Fitting a nanobody to a hydrophobic patch with acidic edges

A surface that mixes exposed hydrophobic side chains with glutamates poses a double problem: a binder must cover the nonpolar groups while leaving the charges either solvated or paired. The site considered here, formed by two loop segments and neighbouring helix and strand residues of a bacterial DUF4440 domain-containing protein, is such a surface. All structures and outcomes below are computed predictions, and none has been checked by experiment.

Target sequence: MANAAELHRQMLDAVLDRDFDKLRDLCHADYVYAGGDGVEQKGADAGVAVAETYSTAFPDLSFEIRSQYEFDGDVSVLELTARGTHEAELEGIPPTGRRVEVVVCNIIEIQDGKIYREREYFDGLSLMQQLGVIEG

Starting nanobody sequence: QVKLQESGGGLVQPGESLTLSCAVSVRISNFVAVGWYRQAPGKQREMVASIFGKSIIIYLDSVKGRFTVSRDNTKNTVKLQMNSLKPEDTAIYYCNAGELRDGEGIDYWGQGTQVTVSS

A model of the two together, with the target as the first chain:
């Protein structure tokens, strides 16, 4: 029986391995992804698109878990540091070769043994500054 | 030679709306960042709303839900729709565009347009 903390770790591993079939298998049929703007995007393919975009742009992507909290087996919160080198296009931004380090808060909620909500927060302006596309 | 020209500033009452427009002399698709900054008297210039790459949009927290940035690649314009204006939004607003050249960011700025919201 996998609790929320274990499923959260499996999600991170699938992202790093670029195992998008595994990512889809972890997702509930009603899965929803939301980033910092709070706009919900429905379906496992929304989460896979985010994972594919960042793991492609940062081929050496790594996660360092800073903290993990679990509530009643069905909510997990991860605070992590994501690191990588910008080696391919990111949403129309050509590769800069810059190394980035971003603190991320990722929250999942579990239903029927699957991830049915994912919320992700990080400082997007800091990321753009580290890439050198904005001065500060 | 890149030129950025703002228009649409003015004096308004609290709760009113303004639309700022920035005409860009070259294709705006050449830039990795386009957007708006503002500077109030005695304060540091701050980013208000910017579009990075294709679709990454970042807003200053105090304007989220009230301001909307957009661009029209065909007309080479960047717009800022400002709704529910407050006295603290009073500032000179600058259009900004950024490009990457050999991995280095190069910024271009307009001359600014004044927005004043009555207190």
């Amino acid at each position: 029986m996998a609790n929320a903390a274990e499923l959260h770790r499996q999600m991170l591993d699938a992202v790093l391995d670029r195992d998008f079939d595994k990512l889809r298998d972890l997702c509930h049929a009603d899965y929803v992804y939301a980033g910092g703007d709070g706009v919900e995007q429905k379906g496992a393919d929304a989460g896979v698109a985010v994972a594919e975009t960042y793991s492609t742009a940062f081929p050496d992507l790594s996660f360092e878990i800073r903290s993990q909290y679990e509530f009643d087996g069905d909510v997990s919160v991860l605070e992590l540091t994501a690191r990588g080198t910008h080696e391919a296009e990111l949403e129309g931004i050509p590769p800069t070769g810059r190394r980035v380090e971003v603190v991320v808060c990722n929250i999942i909620e579990i239903q029927d043994g699957k991830i049915y909500r994912e919320r992700e927060y990080f400082d997007g302006l800091s990321l753009m500054q580290q890439l050198g596309v904005i001065e500060g | 030679q890149v030129k950025l020209q703002e228009s649409g500033g003015g004096l308004v009452q609290p709760g009113e709306s303004l639309t700022l427009s920035c005409a860009v002399s070259v294709r705006i698709s050449n830039f990795v960042a386009v957007g708006w900054y503002r500077q109030a008297p005695g304060k540091q210039r701050e980013m208000v709303a910017s579009i990075f790459g294709k679709s990454i949009i970042i807003y200053l927290d105090s304007v989220k839900g009230r301001f909307t940035v957009s661009r029209d690649n065909t007309k080479n314009t960047v717009k800022l729709q400002m709704n529910s204006l407050k006295p603290e939004d009073t500032a000179i607003y600058y259009c900004n565009a950024g490009e990457l050249r050999d991995g280095e960011g190069i910024d271009y700025w307009g001359q600014g347009t004044q927005v004043t919201v009555s207190s």

Residues are numbered sequentially along each chain, not by an antibody convention. Every substitution is in the nanobody, and each variant is compared with the baseline, the best design up to that point.

The first variant combines Val32→His + Ile56→Val + Ile58→Phe + Leu100→Phe, spanning all three complementarity-determining regions (CDRs). On the target, Val32 touches Val133, Ile56 touches Glu91, Ile58 meets Gly124 and Leu125, and Leu100 meets Pro94 and Val133. The variant is predicted to bind far more weakly, and no reliable bound arrangement emerges. Three side chains grow at once, so crowding is plausible, but no single substitution can be blamed.

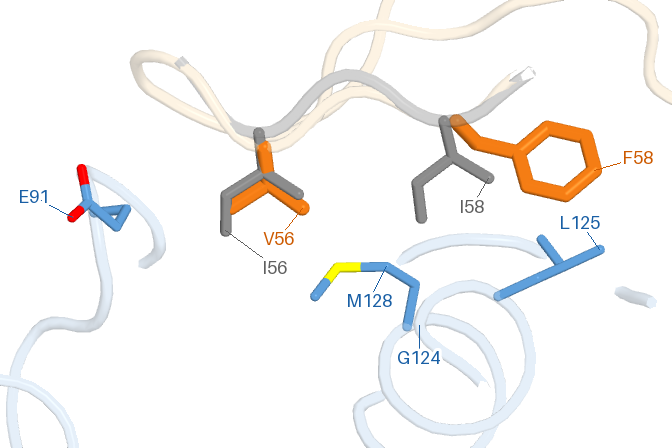
Ile56→Val and Ile58→Phe overlaid on the earlier pose near target Glu91, Gly124, Leu125 and Met128, with old side chains gray, new ones orange and target residues blue. Dashes in these pictures mark polar contacts in a single prediction; only those that persist from model to model count as bonds in the text.

Gly53→Glu alters a CDR2 residue that only grazes the target's Glu91, Gly92 and Ile93. Predicted binding is greatly reduced, again without a dependable pose. A glutamate probably lacks room so near the target loop, and it would bring negative charge toward Glu91.

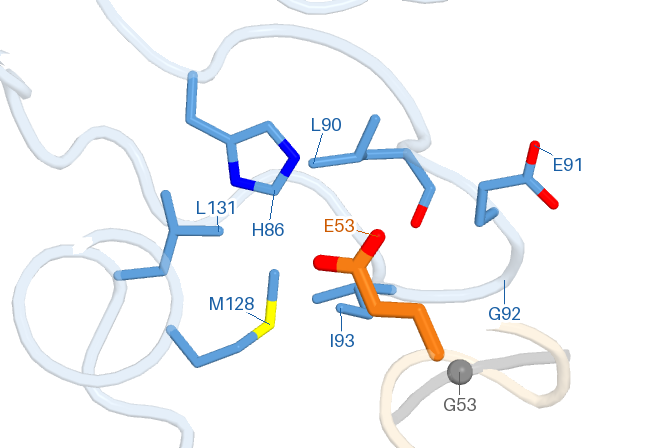
Gly53→Glu overlaid on the earlier pose, with target residues including Glu91, Gly92 and Ile93.

In CDR1, Ala33→Phe replaces a methyl group that just reaches target Val133. Predicted binding is essentially unchanged. The ring lies against Val133, but the nanobody's Tyr37 loses contact with target Ile134, so gain and loss may cancel. Ala33 stays.

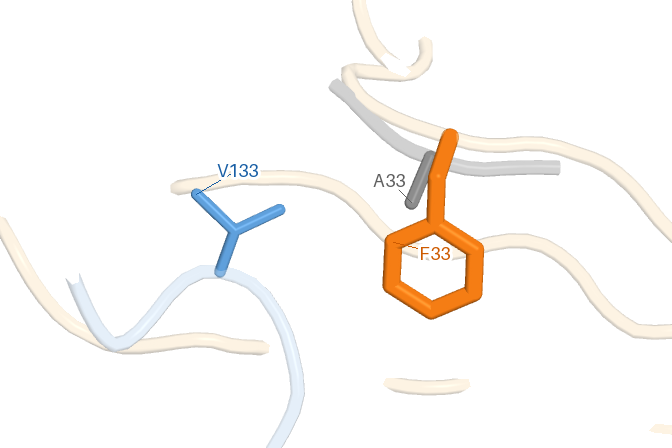
Ala33→Phe beside target Val133.

Phe52→Val shrinks a CDR2 side chain resting on the target's Met128, Val133 and Ile134. This variant is predicted to bind more tightly and becomes the baseline. Valine keeps those partners and adds Ile93, which the nanobody's Val32 now also reaches. Framework Tyr37 moves from Ile134 to target Glu135, hydrogen-bonding to its backbone, while Ser55 loses a hydrogen bond to target Glu91 and Ile58 leaves Gly124. The smaller residue seems to let the two surfaces settle into a closer fit.

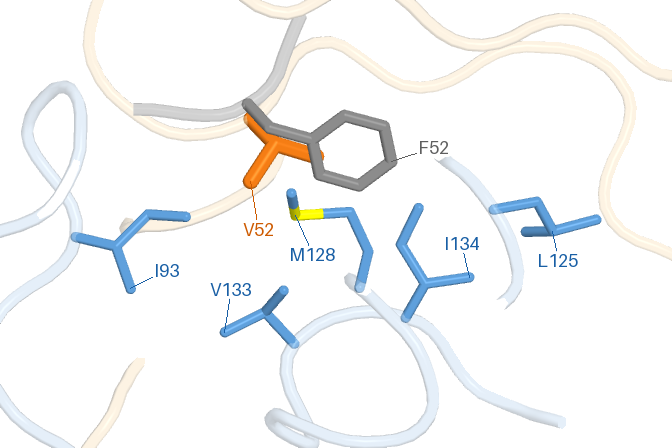
Phe52→Val among target Ile93, Leu125, Met128, Val133 and Ile134.

Ala33→Ile returns to the position at the fringe of target Val133. The substitution is expected to reduce affinity sharply. Isoleucine touches both Val133 and Ile134, but the nanobody's Val52 loses Val133. Size alone is a poor explanation, since phenylalanine was tolerated on the earlier baseline. Branching close to the backbone, or less room in the Val52 arrangement, may be responsible.

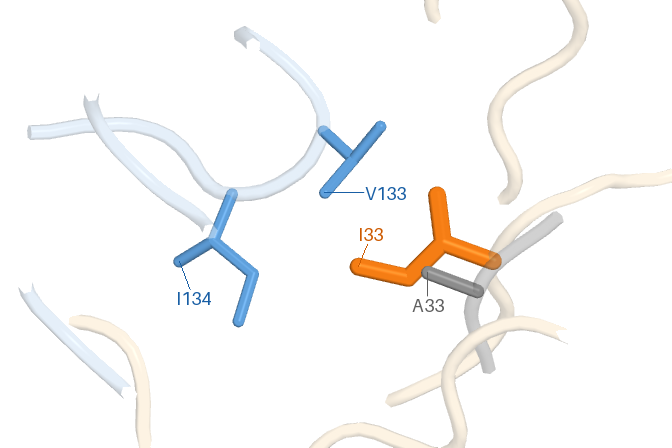
Ala33→Ile beside target Val133 and Ile134.

In CDR3, Gly103→Arg adds a long cationic side chain where glycine merely brushes target Thr96. Predicted binding is improved, and the substitution is carried forward. Arginine lies along Thr96 and Gly97 and forms a salt bridge with target Glu87. Its combination of reach and charge probably extends the interface to a previously unused acid.

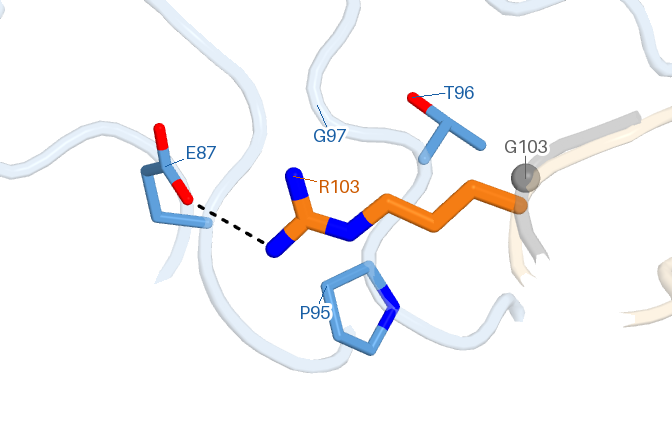
Gly103→Arg with target Glu87, Pro95, Thr96 and Gly97.

Arg103→His replaces that salt-bridging residue with a shorter, mostly neutral one. The variant is predicted to bind more weakly, so arginine remains. Histidine touches the target's Pro95 and Thr96 and hydrogen-bonds to the Pro95 backbone, but no longer pairs with Glu87. The new bond apparently does not make up for the lost charge pair.

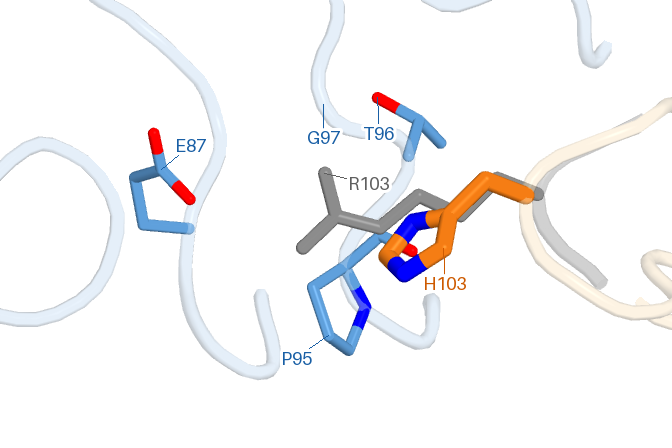
Arg103→His with target Glu87, Pro95, Thr96 and Gly97.

Lys54→Arg changes a CDR2 residue that, in this baseline, holds target Glu91 through a backbone-to-backbone hydrogen bond. Predicted binding stays about the same, and lysine is kept. Arginine preserves the bond, lies against Glu91 and Gly92, and makes salt bridges with Glu89 and Glu91. These pairs may be too exposed to water to contribute much.

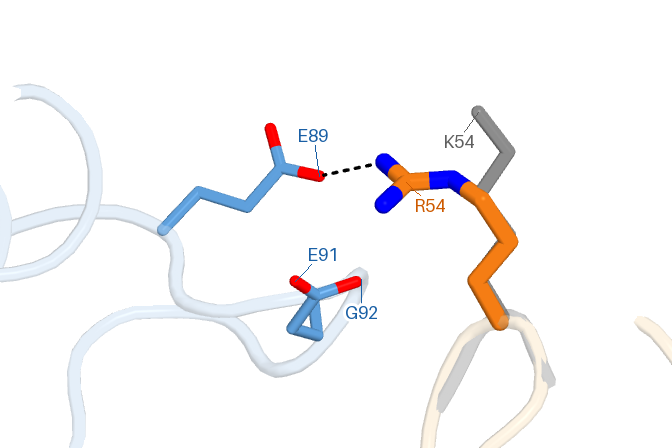
Lys54→Arg near target Glu89, Glu91 and Gly92.

Val52→Tyr places a phenol where valine nestles among the target's Ile93, Met128, Val133 and Ile134. A large loss of affinity is expected, and the complex cannot be placed with confidence. The order of preference here is valine, then phenylalanine, then tyrosine, which suggests a confined nonpolar space ill suited to a large ring and especially to its hydroxyl.

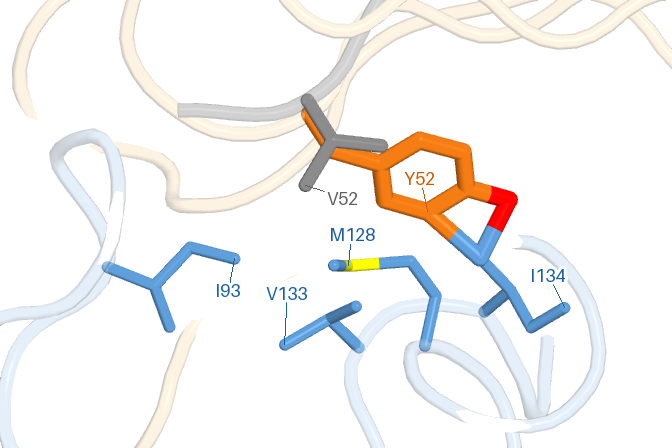
Val52→Tyr among target Ile93, Met128, Val133 and Ile134.

The next variant is Lys54→Arg + Ile58→Phe + Gly105→Ile + Asp107→Tyr. Beforehand, Lys54 makes its backbone bond to target Glu91, and Ile58 touches Leu125 and Met128. In CDR3, Gly105 skims target Gly132, and Asp107 sits near the like charge of Glu135. Together the substitutions are expected to enhance affinity, and all four enter the baseline.

Arg54 pairs with target Glu89, Phe58 spreads across Gly124, Leu125, Met128 and Ile134, and Ile105 covers Gly132. Tyr107 lies against Glu135 and hydrogen-bonds to the Gly132 backbone, while framework Met47 loses target Ile134. Relief of charge repulsion and broader nonpolar contact are both plausible causes. The credit cannot be assigned, although Lys54→Arg alone made little difference.

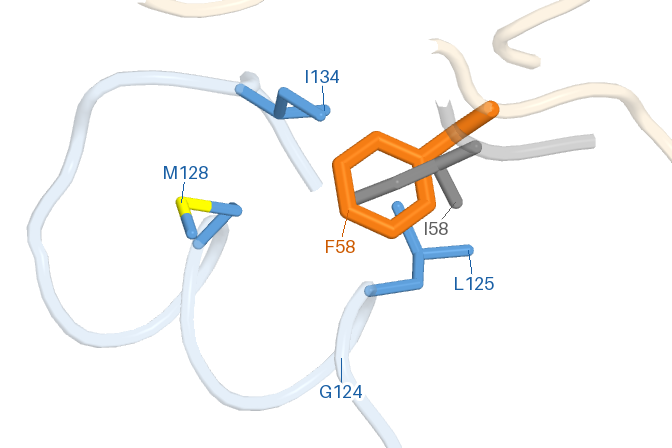
Ile58→Phe with target Gly124, Leu125, Met128 and Ile134.

Gly98→Ala adds a methyl group to a CDR3 residue with no persistent target contact. The variant is predicted to bind more tightly and becomes the baseline. Alanine reaches target Val133, perhaps filling a small gap, and it may also restrain a backbone that glycine leaves flexible.

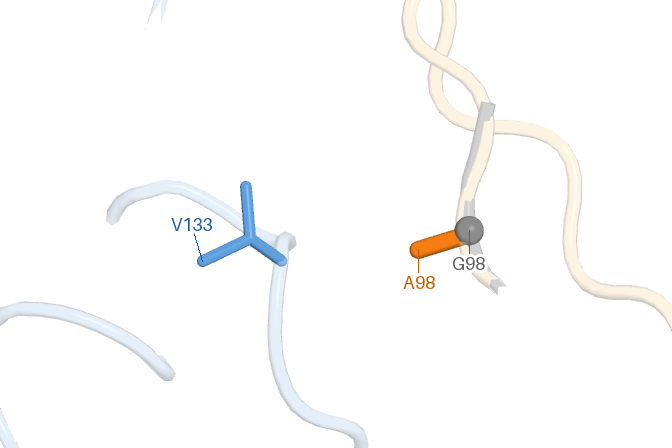
Gly98→Ala beside target Val133.

Tyr107→Phe removes the hydroxyl from the residue that bonds to the target's Gly132 backbone and rests on Glu135. Predicted binding is unchanged, and tyrosine stays. Phenylalanine gives up the hydrogen bond, keeps Glu135 and also touches Val133. The hydroxyl thus appears dispensable when an uncharged ring remains.

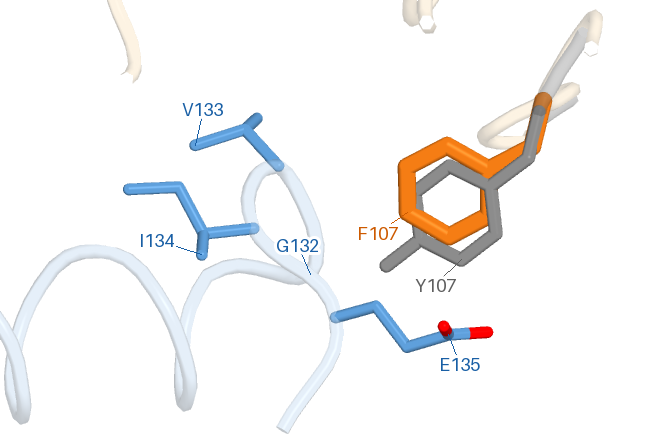
Tyr107→Phe with target Gly132, Val133, Ile134 and Glu135.

Arg54→Ser shortens the side chain that pairs with target Glu89 and lies along Glu91 and Gly92. No appreciable change in affinity is expected, so Arg54 is retained. Serine loses the salt bridge but keeps the backbone bond to Glu91 and makes a further hydrogen bond to that backbone. Positive charge seems unnecessary here.

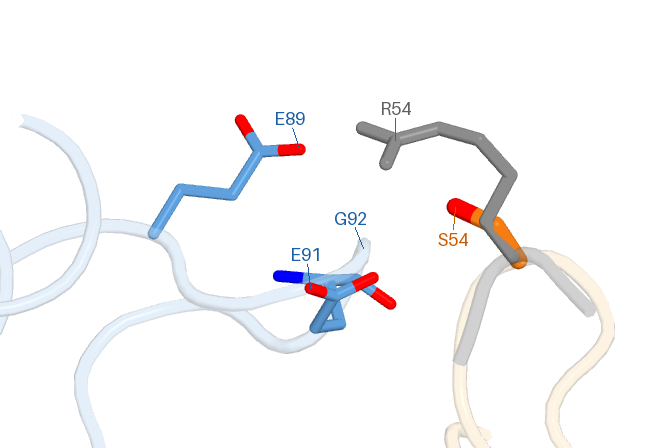
Arg54→Ser near target Glu89, Glu91 and Gly92.

Phe58→Pro replaces the ring covering the target's Gly124, Leu125, Met128 and Ile134. Predicted binding is reduced. Proline touches only Ile134, although the nanobody's Val32, Val52 and Ile56 gain contacts with Ile93, Val133 and Met128, respectively. Withdrawal from the target helix is a likely cost, and proline may also distort the nanobody's backbone.

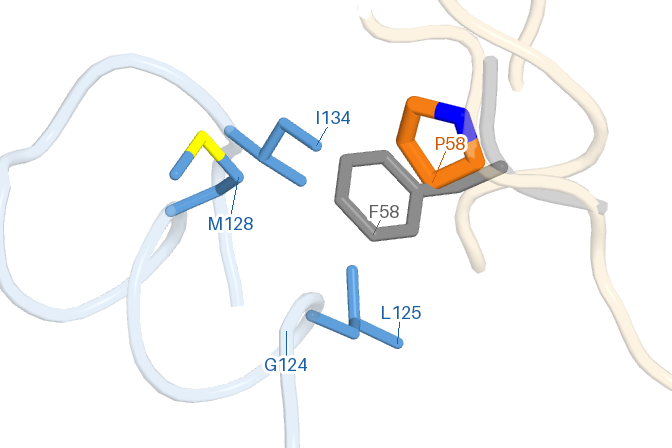
Phe58→Pro with target Gly124, Leu125, Met128 and Ile134.

Arg54→Asn puts a neutral amide in place of the partner of target Glu89. The variant is predicted to bind about as tightly as the baseline, which stands. Asparagine still touches Glu91 and keeps the backbone bond, again suggesting that the salt bridge is expendable.

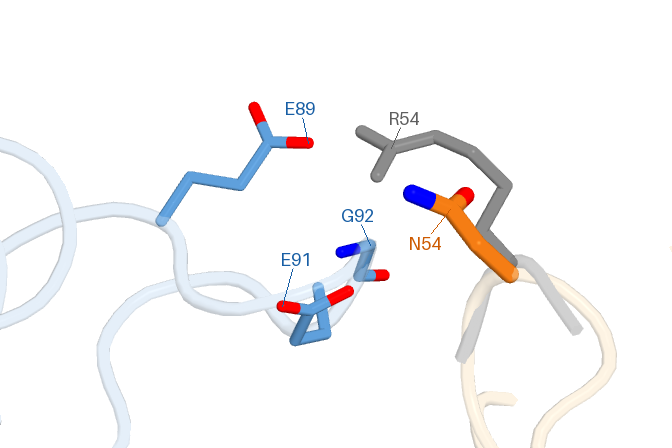
Arg54→Asn near target Glu89, Glu91 and Gly92.

Phe58→Leu exchanges the ring spanning the target helix and Ile134 for an aliphatic group. Predicted binding hardly changes, and Phe58 is kept. Leucine retains Leu125 and Met128 but not Gly124 or Ile134, and the nanobody's Ser50 also loses Ile134. Taken with the proline result, this suggests that covering Leu125 and Met128 matters more than being aromatic.

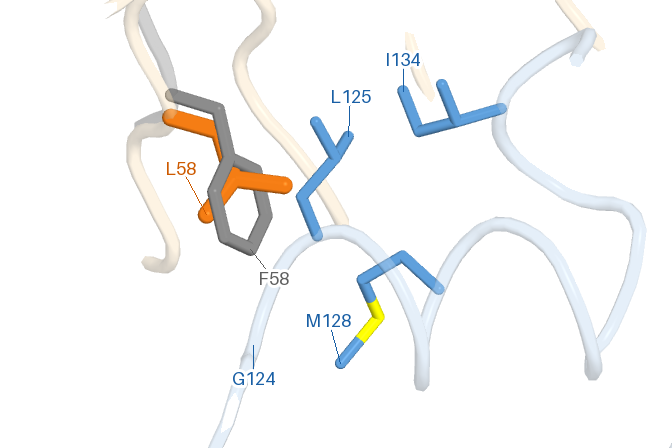
Phe58→Leu with target Gly124, Leu125, Met128 and Ile134.

Arg54→Tyr sets an aromatic ring where arginine meets the target's Glu89, Glu91 and Gly92. Predicted binding is again unchanged, leaving arginine in place. Tyrosine hydrogen-bonds to Glu89 and lies against the same loop. Every residue tried here preserves the backbone bond to Glu91, which may explain the tolerance of the position.

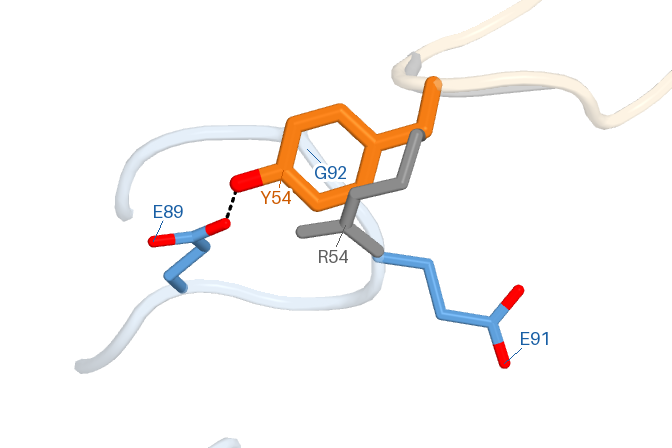
Arg54→Tyr near target Glu89, Glu91 and Gly92.

The best design overall carries Phe52→Val + Lys54→Arg + Ile58→Phe + Gly98→Ala + Gly103→Arg + Gly105→Ile + Asp107→Tyr. It is predicted to bind far more tightly than the starting nanobody, with a confidently modelled interface.

Final nanobody sequence: QVKLQESGGGLVQPGESLTLSCAVSVRISNFVAVGWYRQAPGKQREMVASIVGRSIIFYLDSVKGRFTVSRDNTKNTVKLQMNSLKPEDTAIYYCNAAELRDREIIYYWGQGTQVTVSS

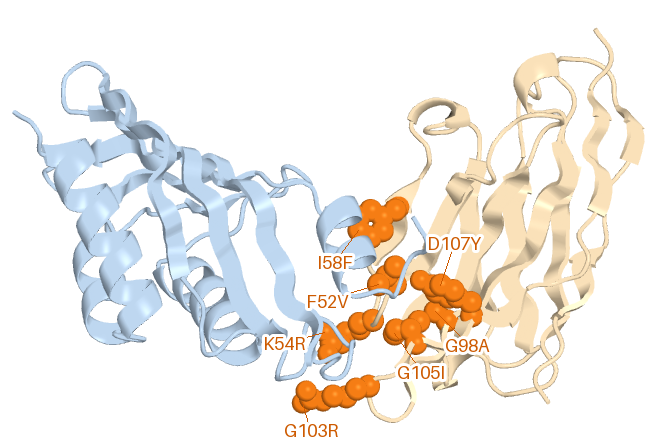
The final complex, with the target pale blue, the nanobody pale orange and side chains that differ from the start as orange spheres.

The predictions favor a binder that covers the target's Ile93, Leu125, Met128, Val133 and Ile134 with nonpolar groups of well-matched size. On the nanobody, this means a compact valine at 52, alanine at 98, and phenylalanine or leucine at 58. At the acidic edges, they favor arginine at 103 to reach target Glu87. An uncharged aromatic at 107 suits target Glu135, which framework Tyr37, Arg45 and Trp109 also engage, though this ring and Ile105 show a gain only as part of a combination. Position 54 accepts varied side chains while its backbone bonds to target Glu91.

The predictions disfavor large rings at 52, glutamate in place of Gly53, isoleucine at 33, proline at 58 and histidine at 103. An added contact is most promising where there is room for it and it displaces none of its neighbours.